The target is a polymerase nucleotidyl transferase domain-containing protein from a Syntrophomonadaceae bacterium: MAIEHVNTLSEKLLHRFDPVMVLLFGSYAKGNNHMDSGVDLCLVVEAETPEIRQQLEYEIEHFLYSEEDILPVDVIVYSKQEWSENIGDPASFATHILKDGVVLYERQ

The starting binder is an antibody Fv: VH: QVQLQQPGTELVKPGASVKLSCKASGYGFTSSLMHWVKQRPGQGLEWIGHISTGSGNTNYNEKFKRMATLTVDKSSSTAYMQLSSLTSEDSAVYYCARTSDITEPGMSYWGQGTSVTVSS VL: EIQMTQTTSSLSASLGDRVTISCRASQDIDDMLNWYQQKPDGTVKLLIYYASRLASGVPSRFSGSGSGTDYSLTISNLEQEDIATYFCQQLDDFPLTFGGGTKLEIK

Backbone model:
């Protein structure tokens, strides 16, 4: 099932990138997946600068693409600062993710 | 963990200004939104506005926009609210409150509040 | 501006009771609603976010429910420490606004 695959991906991401949080969103999170069945993941990461966050996003995207799993995965990456500011705005995409998504992992 | 320290009381004359402080301390201070909230005696809570502790960007309740100014000083981990041209209707407790890092939108951590008294 | 109404300003109950506090928004706020507890000493704590999600460290006897314009906070098995004023707050649109509060007393 796609949920078991998503949980496996989440564990691989934890070991490789040590994110602060991983969320599932989009059609899979709401149970509304259709023909375009891509898995939407959001990672919140420690990044001191936008350039570091951008580099991590690139590395995460390439890691996911190179995995043996064939299910399409789209990822969006926020730094912890970006995330905190965005969830304070009800219109932001991060608020949409947090409200309608499923938290797969949160660092304690 | 984050703790928010506010002075307990401020006495101010009508027409004067006051600058209220909110000093963050404890483990793991992170960038967040710092909110300011007013509570008059026996009344509810009013949102004044917020400021990003990272970027300094502000968002104000229009009701308070002409009298309140929010700033931050990153080097001292302190947020400030300046209130100007005070009247007796501005006597209230003023709270600072911040968001949690990642999962709880809104005001997860609150200061103890500063009681501002405006009297002639 | 979205107005939040808590019709009950004061409520008395006995230890062990189940208490429900209501909150109504002037428009659909799509579960963008938080509940706060203010103790008599002024200390404020987040209890519930997004209508039904329990905040970190909050006892499970607190729960939130509702949708659209109508929301509720339920306290099961009321304890002495639950003496407080409870505020709802919408976070669907700026300015953020609070209900008038419901003061809970234990007889």
């Amino acid at each position: 099932m796609a949920i078991e695959h998503v949980n496996t991906l989440s564990e691989k991401l934890l070991h490789r990138f040590d994110p602060v949080m991983v969320l599932l969103f989009g059609s899979y999170a709401k149970g509304n997946n259709h023909m375009d069945s891509g898995v939407d993941l959001c990672l919140v990461v420690e990044a001191e600068t936008p350039e570091i966050r951008q580099q991590l996003e690139y590395e995460i995207e390439h890691f996911l693409y190179s995995e043996e799993d064939i299910l399409p995965v789209d990822v969006i990456v926020y730094s912890k600062q970006e995330w905190s500011e965005n969830i304070g705005d009800p219109a932001s995409f991060a608020t949409h993710i947090l409200k309608d998504g499923v938290v797969l992992y949160e660092r304690q | 963990q984050v703790q928010l320290q506010q002075p307990g009381t401020e006495l101010v004359k009508p027409g004067a200004s006051v600058k209220l402080s909110c000093k963050a301390s404890g483990y793991g201070f992170t960038s967040s939104l710092m909110h300011w909230v007013k509570q008059r005696p026996g009344q509810g809570l009013e949102w004044i506005g917020h400021i990003s502790t990272g970027s300094g960007n502000t968002n104000y309740n229009e009701k308070f926009k002409r009298m309140a100014t929010l700033t931050v000083d990153k080097s001292s981990s302190t947020a400030y609210m300046q209130l100007s041209s005070l009247t007796s209707e501005d006597s209230a407790v003023y709270y600072c409150a911040r968001t949690s890092d990642i999962t709880e939108p809104g005001m997860s951590y609150w200061g103890q509040g500063t009681s501002v008294t405006v009297s002639s | 501006e979205i107005q939040m109404t808590q019709t009950t300003s004061s409520l008395s109950a006995s230890l062990g009771d189940r208490v429900t506090i209501s909150c109504r928004a002037s428009q659909d706020i799509d579960d963008m609603l938080n509940w706060y507890q203010q103790k008599p000493d002024g200390t404020v704590k987040l209890l519930i976010y997004y209508a039904s999600r329990l905040a970190s460290g909050v006892p499970s006897r607190f729960s939130g429910s509702g949708s659209g314009t109508d929301y509720s906070l339920t306290i099961s098995n009321l304890e002495q420490e639950d003496i407080a004023t409870y505020f709802c707050q919408q976070l669907d649109d700026f300015p953020l606004t609070f209900g008038g509060g419901t003061k809970l007393e234990i007889k």

The site centres on target residues 80 to 99, two helical stretches joined by a loop, with strand residues V20, M21 and E106 alongside. Numbering is sequential along each chain, and residues without a heavy-chain or light-chain label belong to the target. All structures and binding outcomes here are computed rather than measured. Each variant is made from and compared with the working design, the best so far.

Is heavy-chain S31E with light-chain Y50Q/F94Y worth making?

Result: Probably not; binding is predicted to fall. The glutamate packs against Q81 and the new tyrosine hydrogen-bonds to D89, but the glutamine keeps only K99 of the old ring's partners, L98 and K99. Hydrogen bonds from heavy-chain S55 to E85 and light-chain D30 to K99 also disappear, so the losses may outweigh the gains.

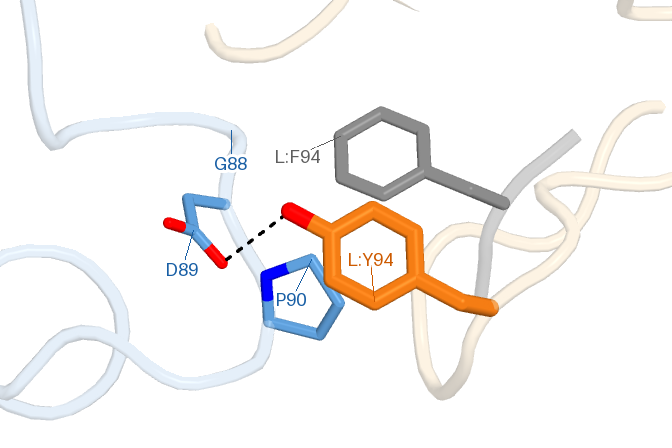
Light-chain F94Y beside G88, D89 and P90, with the old side chain gray, the new one orange and target residues blue. These views use one predicted model apiece and draw its polar contacts as dashes; a bond that most other predictions lack is treated as absent in the text.

Does heavy-chain L33N/D101N with light-chain Y50Q improve complementarity?

Result: No, predicted binding worsens sharply. The original side chains rest against E85 and G88, K80, and L98 and K99, respectively. The variant cannot be placed reliably, though trading leucine and tyrosine for polar amides plausibly removes useful packing surface.

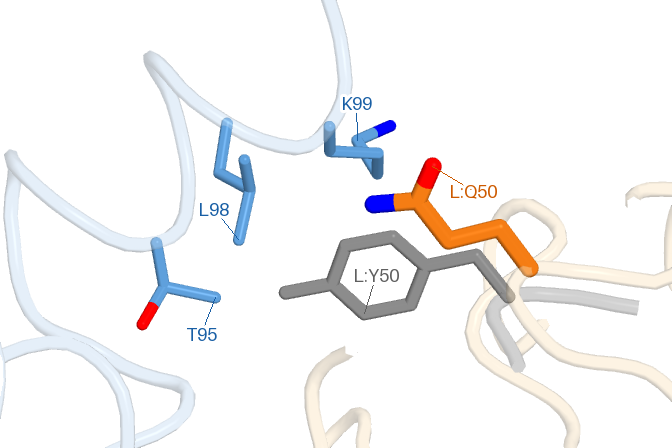
Light-chain Y50Q near T95, L98 and K99.

Would light-chain D30N/Y50H make a stronger or weaker binder?

Result: Much weaker, by prediction, with no dependable binding geometry. Neutral asparagine cannot keep the aspartate's salt bridge to K99, and histidine offers L98 and K99 a smaller ring. Either loss could matter.

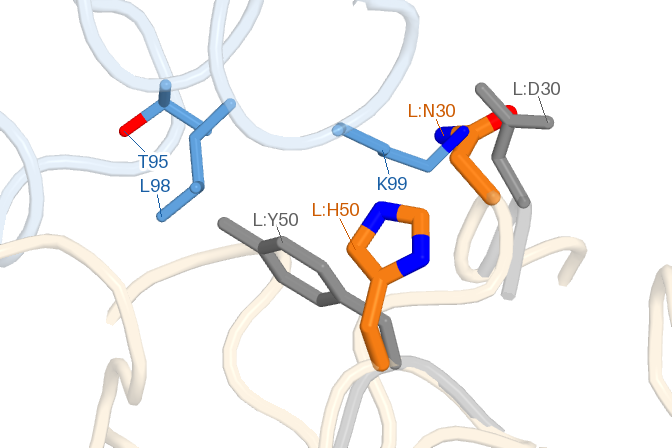
Light-chain D30N/Y50H laid onto the working design's pose, near T95, L98 and K99.

Does heavy-chain I102V/P105R with light-chain F94E make the binder stick better?

Result: No, computed binding is far worse, and the pose is uncertain. Valine shortens a side chain that meets V20, M21 and W83, while arginine replaces a proline lying against hydrophobic L98. Glutamate may also repel D89, which the phenylalanine touches.

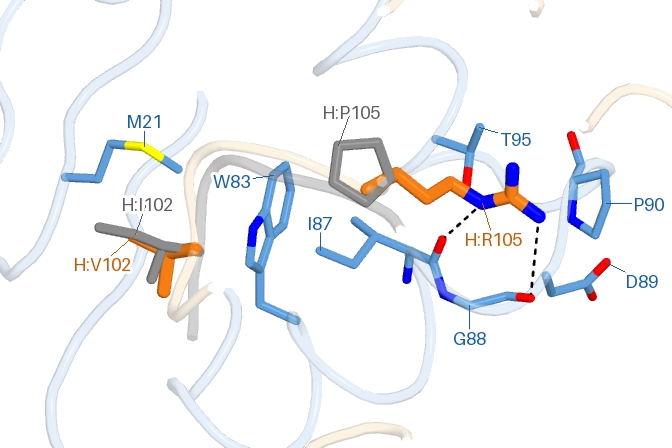
Heavy-chain I102V/P105R with target residues including M21, W83 and I87.

What happens to binding with heavy-chain S31G/L33F and light-chain D93S?

Result: It is predicted to get much weaker. The replaced serine and aspartate only graze the target, whereas the leucine fits against E85 and G88. Phenylalanine may be too bulky there, but no trustworthy pose confirms this.

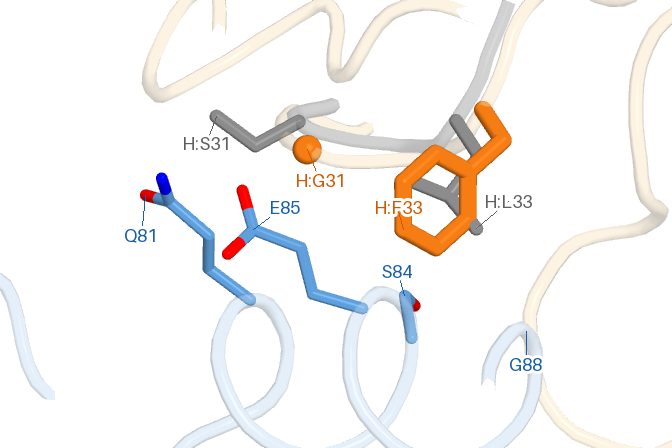
Heavy-chain S31G/L33F near Q81, S84, E85 and G88.

Will heavy-chain T103R/P105I with light-chain D31Y engage the target more strongly?

Result: No, far less strongly in the prediction. Beforehand, the threonine contacts E106, the proline contacts L98 and the aspartate brushes K99. All three replacements are larger and might crowd the interface, although their contacts remain unresolved.

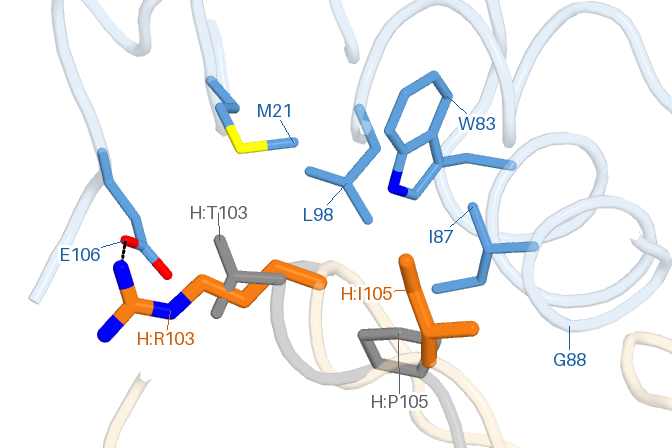
Heavy-chain T103R/P105I with target residues including I87, L98 and E106.

Is heavy-chain D101N with light-chain D31E worthwhile?

Result: Probably not; a steep fall in binding is predicted, with no reliable pose. Neutralising the heavy-chain aspartate may weaken attraction to its neighbour K80, while the light-chain aspartate hardly reaches K99. The contacts do not fully explain so large an effect from such conservative substitutions.

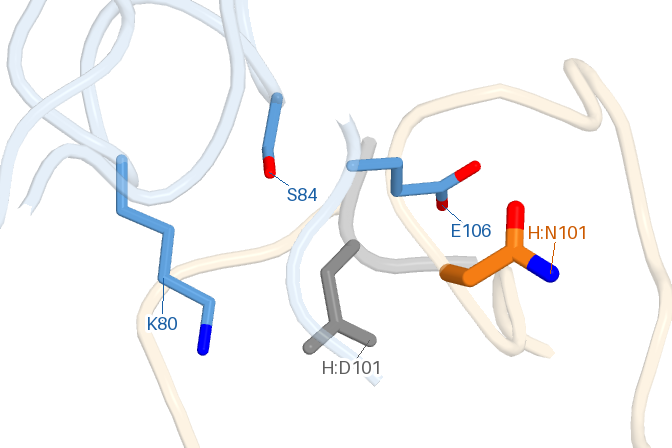
Heavy-chain D101N near K80, S84 and E106.

Does light-chain Y50L/F94Y improve the fit to the target?

Result: Yes, predicted binding improves, and both substitutions enter the working design. The new tyrosine keeps a ring against P90, and its hydroxyl suits the acidic D89, adding a hydrogen bond. Leucine retains K99 but gives up L98. Meanwhile, E85 bonds to the heavy-chain G54 backbone in place of heavy-chain S55. The D89 bond is a plausible contributor, but it also forms in the first variant, so it guarantees no gain.

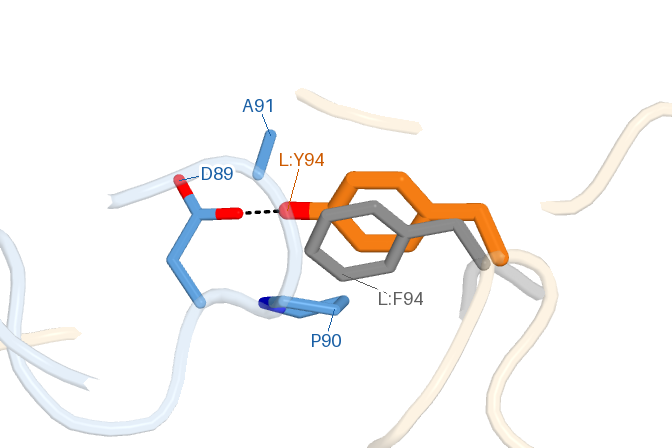
Light-chain F94Y near D89, P90 and A91, with the old binder laid onto the new pose.

With heavy-chain T103Q and light-chain Y94F, would binding be stronger or weaker?

Result: Weaker, as modelled. Glutamine reaches E106 with a hydrogen bond that threonine lacks. Phenylalanine still packs against D89 and P90 but cannot hydrogen-bond, and light-chain D30 loses its backbone bond to K99. This supports a role for the tyrosine hydroxyl without isolating it.

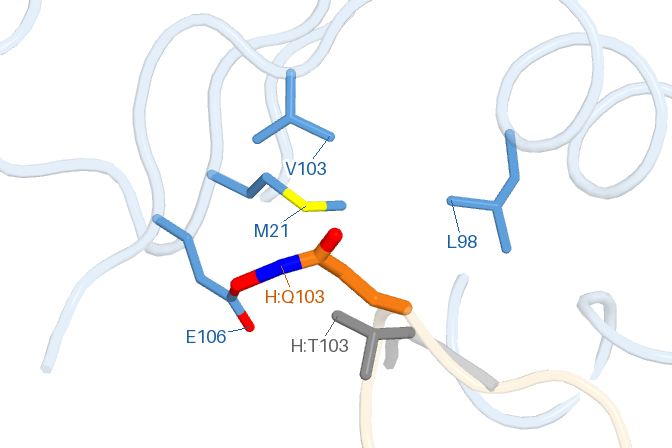
Heavy-chain T103Q near M21, L98, V103 and E106.

Does heavy-chain I102E with light-chain L91Y/Y94D help the binder hold on?

Result: No, binding is expected to worsen. Glutamate gains a salt bridge to K80 but gives up isoleucine's W83 contacts, shifting its backbone bond to S84. The new tyrosine meets G88 as leucine does, while aspartate replaces the D89 hydrogen bond with a nearby like charge. Several light-chain contacts with L98 and K99 vanish too, apparently costing more than the new heavy-chain contacts repay.

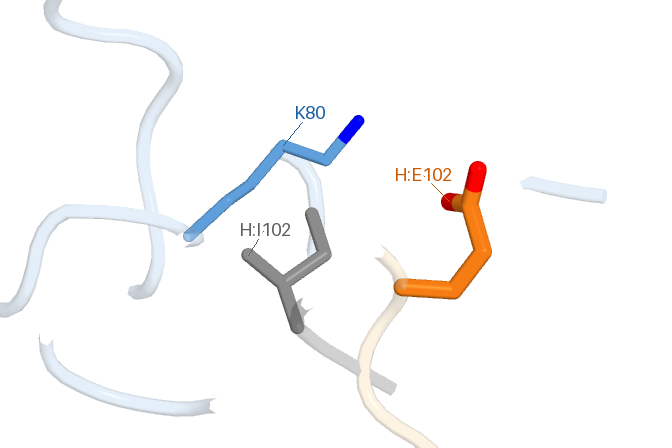
Heavy-chain I102E beside K80, with the old binder laid onto the new pose.

What does heavy-chain S31H/L33S/S100Y do to binding?

Result: Predicted binding gets much weaker. Histidine hydrogen-bonds to Q81 instead of E85, the small serine meets G88 but loses leucine's packing against E85 and D89, and tyrosine finds no steady partner. A looser hold on E85 is a likely part of the cause.

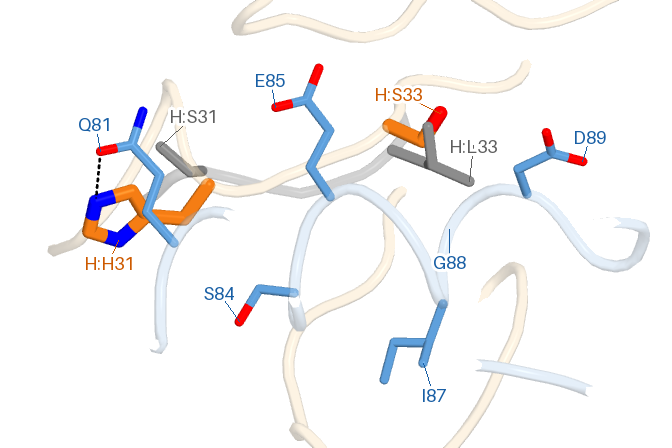
Heavy-chain S31H/L33S with target residues including Q81, E85, G88 and D89.

Will heavy-chain S31R/P105M with light-chain Y94E tighten the interaction?

Result: No, it is predicted to be far looser, with no clear pose. The replaced residues supply hydrogen bonds to E85 and D89 and packing against L98. Acid near D89 is again suspect, although the two larger heavy-chain side chains could also interfere.

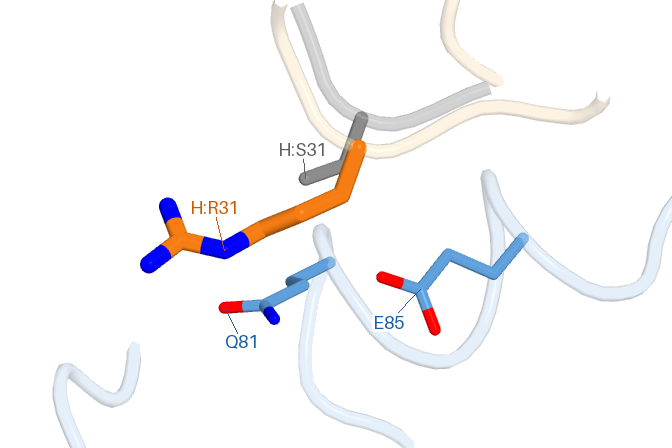
Heavy-chain S31R near Q81 and E85.

Is heavy-chain S52G/I102L with light-chain L50Y worth trying?

Result: Probably, yes. A gain in binding is predicted, and all three substitutions are carried forward. Leucine, branched differently from isoleucine, packs against V20 and E106 instead of K80 and W83 while keeping the backbone bond to W83. The restored tyrosine spans T95, L98 and K99 and hydrogen-bonds to the T95 backbone. Glycine surrenders serine's bond to E85, but heavy-chain S55 takes up bonding there. No single substitution can be given the credit.

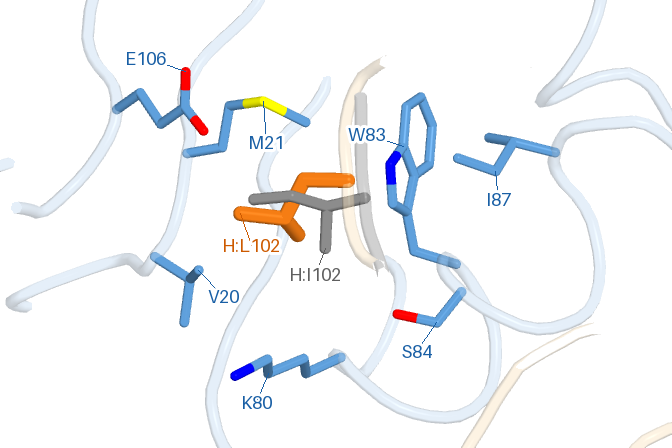
Heavy-chain I102L with target residues including V20, K80, W83 and E106.

Does heavy-chain S32H/G52H with light-chain Y94W improve complementarity?

Result: No, computed binding worsens. Heavy-chain H32 stays peripheral, while heavy-chain H52 adds packing around E85 and a hydrogen bond to S84. However, heavy-chain S31 and L33 lose contacts, and tryptophan covers G88 and P90 without bonding to D89. The extra bulk seems a poor exchange.

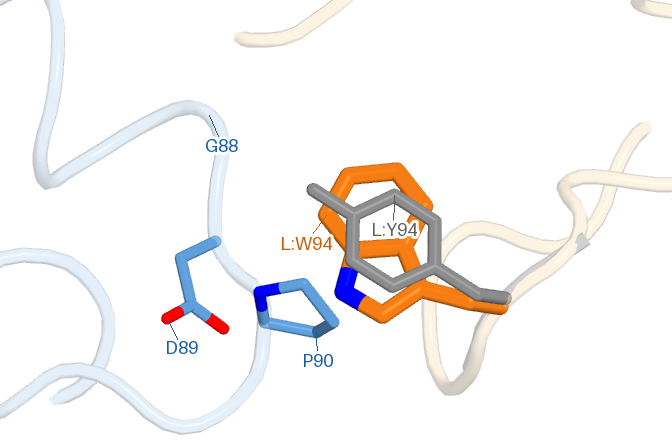
Light-chain Y94W near G88, D89 and P90, with the old binder laid onto the new pose.

Would heavy-chain L102F with light-chain Y50R give a stronger or weaker binder?

Result: Weaker, by prediction. Phenylalanine keeps V20 and the W83 backbone bond but trades E106 for K80. Arginine engages L98 while losing tyrosine's contacts with T95 and K99, perhaps because a positive side chain sits poorly beside lysine.

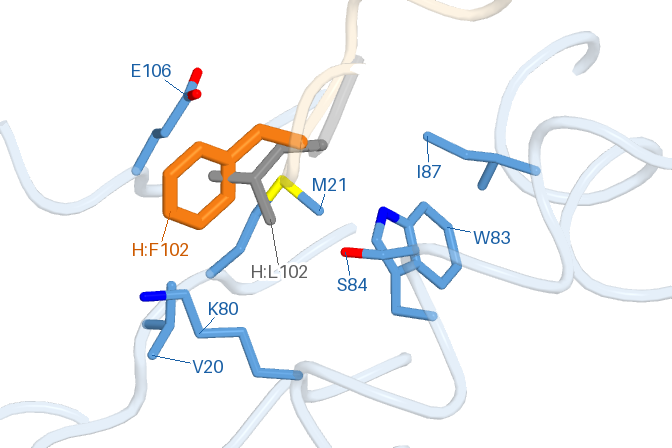
Heavy-chain L102F with target residues including V20, K80, W83 and E106.

What happens if we go with heavy-chain S55T/S100N/P105T?

Result: Modelled binding gets weaker. Heavy-chain T55 keeps the E85 bonds and adds packing, asparagine remains marginal, and heavy-chain T105 settles against I87 and G88, which proline only skims. Heavy-chain S31 loses its packing against E85, as does light-chain Y50 against T95, but these mixed changes do not clearly explain the decline.

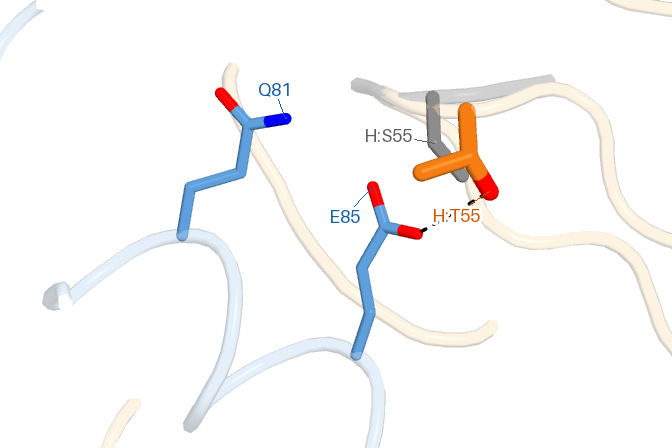
Heavy-chain S55T beside Q81 and E85.

The best design overall carries heavy-chain S52G/I102L and light-chain F94Y: VH: QVQLQQPGTELVKPGASVKLSCKASGYGFTSSLMHWVKQRPGQGLEWIGHIGTGSGNTNYNEKFKRMATLTVDKSSSTAYMQLSSLTSEDSAVYYCARTSDLTEPGMSYWGQGTSVTVSS VL: EIQMTQTTSSLSASLGDRVTISCRASQDIDDMLNWYQQKPDGTVKLLIYYASRLASGVPSRFSGSGSGTDYSLTISNLEQEDIATYFCQQLDDYPLTFGGGTKLEIK

It is predicted to bind far better than the starting design, with moderate confidence in the modelled interface.

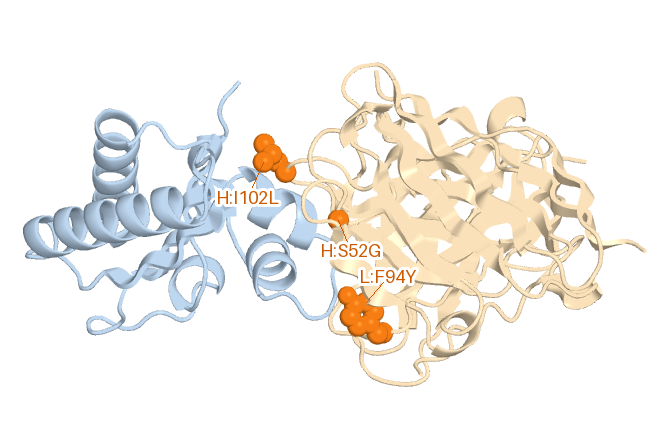
The whole final complex, with the target pale blue, the binder pale orange and side chains that differ from the start as orange spheres.

What does this target want from a binder?

At the D89 and P90 loop, the predictions favor light-chain Y94, which combines a packing ring with a hydrogen-bond donor. Around T95, L98 and K99, they favor the broad ring of light-chain Y50, though leucine is tolerated, supported by the negative charge of light-chain D30 and bonds from light-chain R53 to the target backbone. Near V20 and W83, they favor an aliphatic residue such as heavy-chain L102. Around E85, the preferred arrangement is packing from heavy-chain L33 and small neighbours, with heavy-chain G54 and S55 supplying hydrogen bonds.

Because every variant combines substitutions, the warnings are inferences. The predictions argue against acids at light-chain position 94, neutralising light-chain D30 or heavy-chain D101, and replacing heavy-chain L33 or P105. They also give little reason to chase a new contact at the cost of established ones with E85, D89 or K99.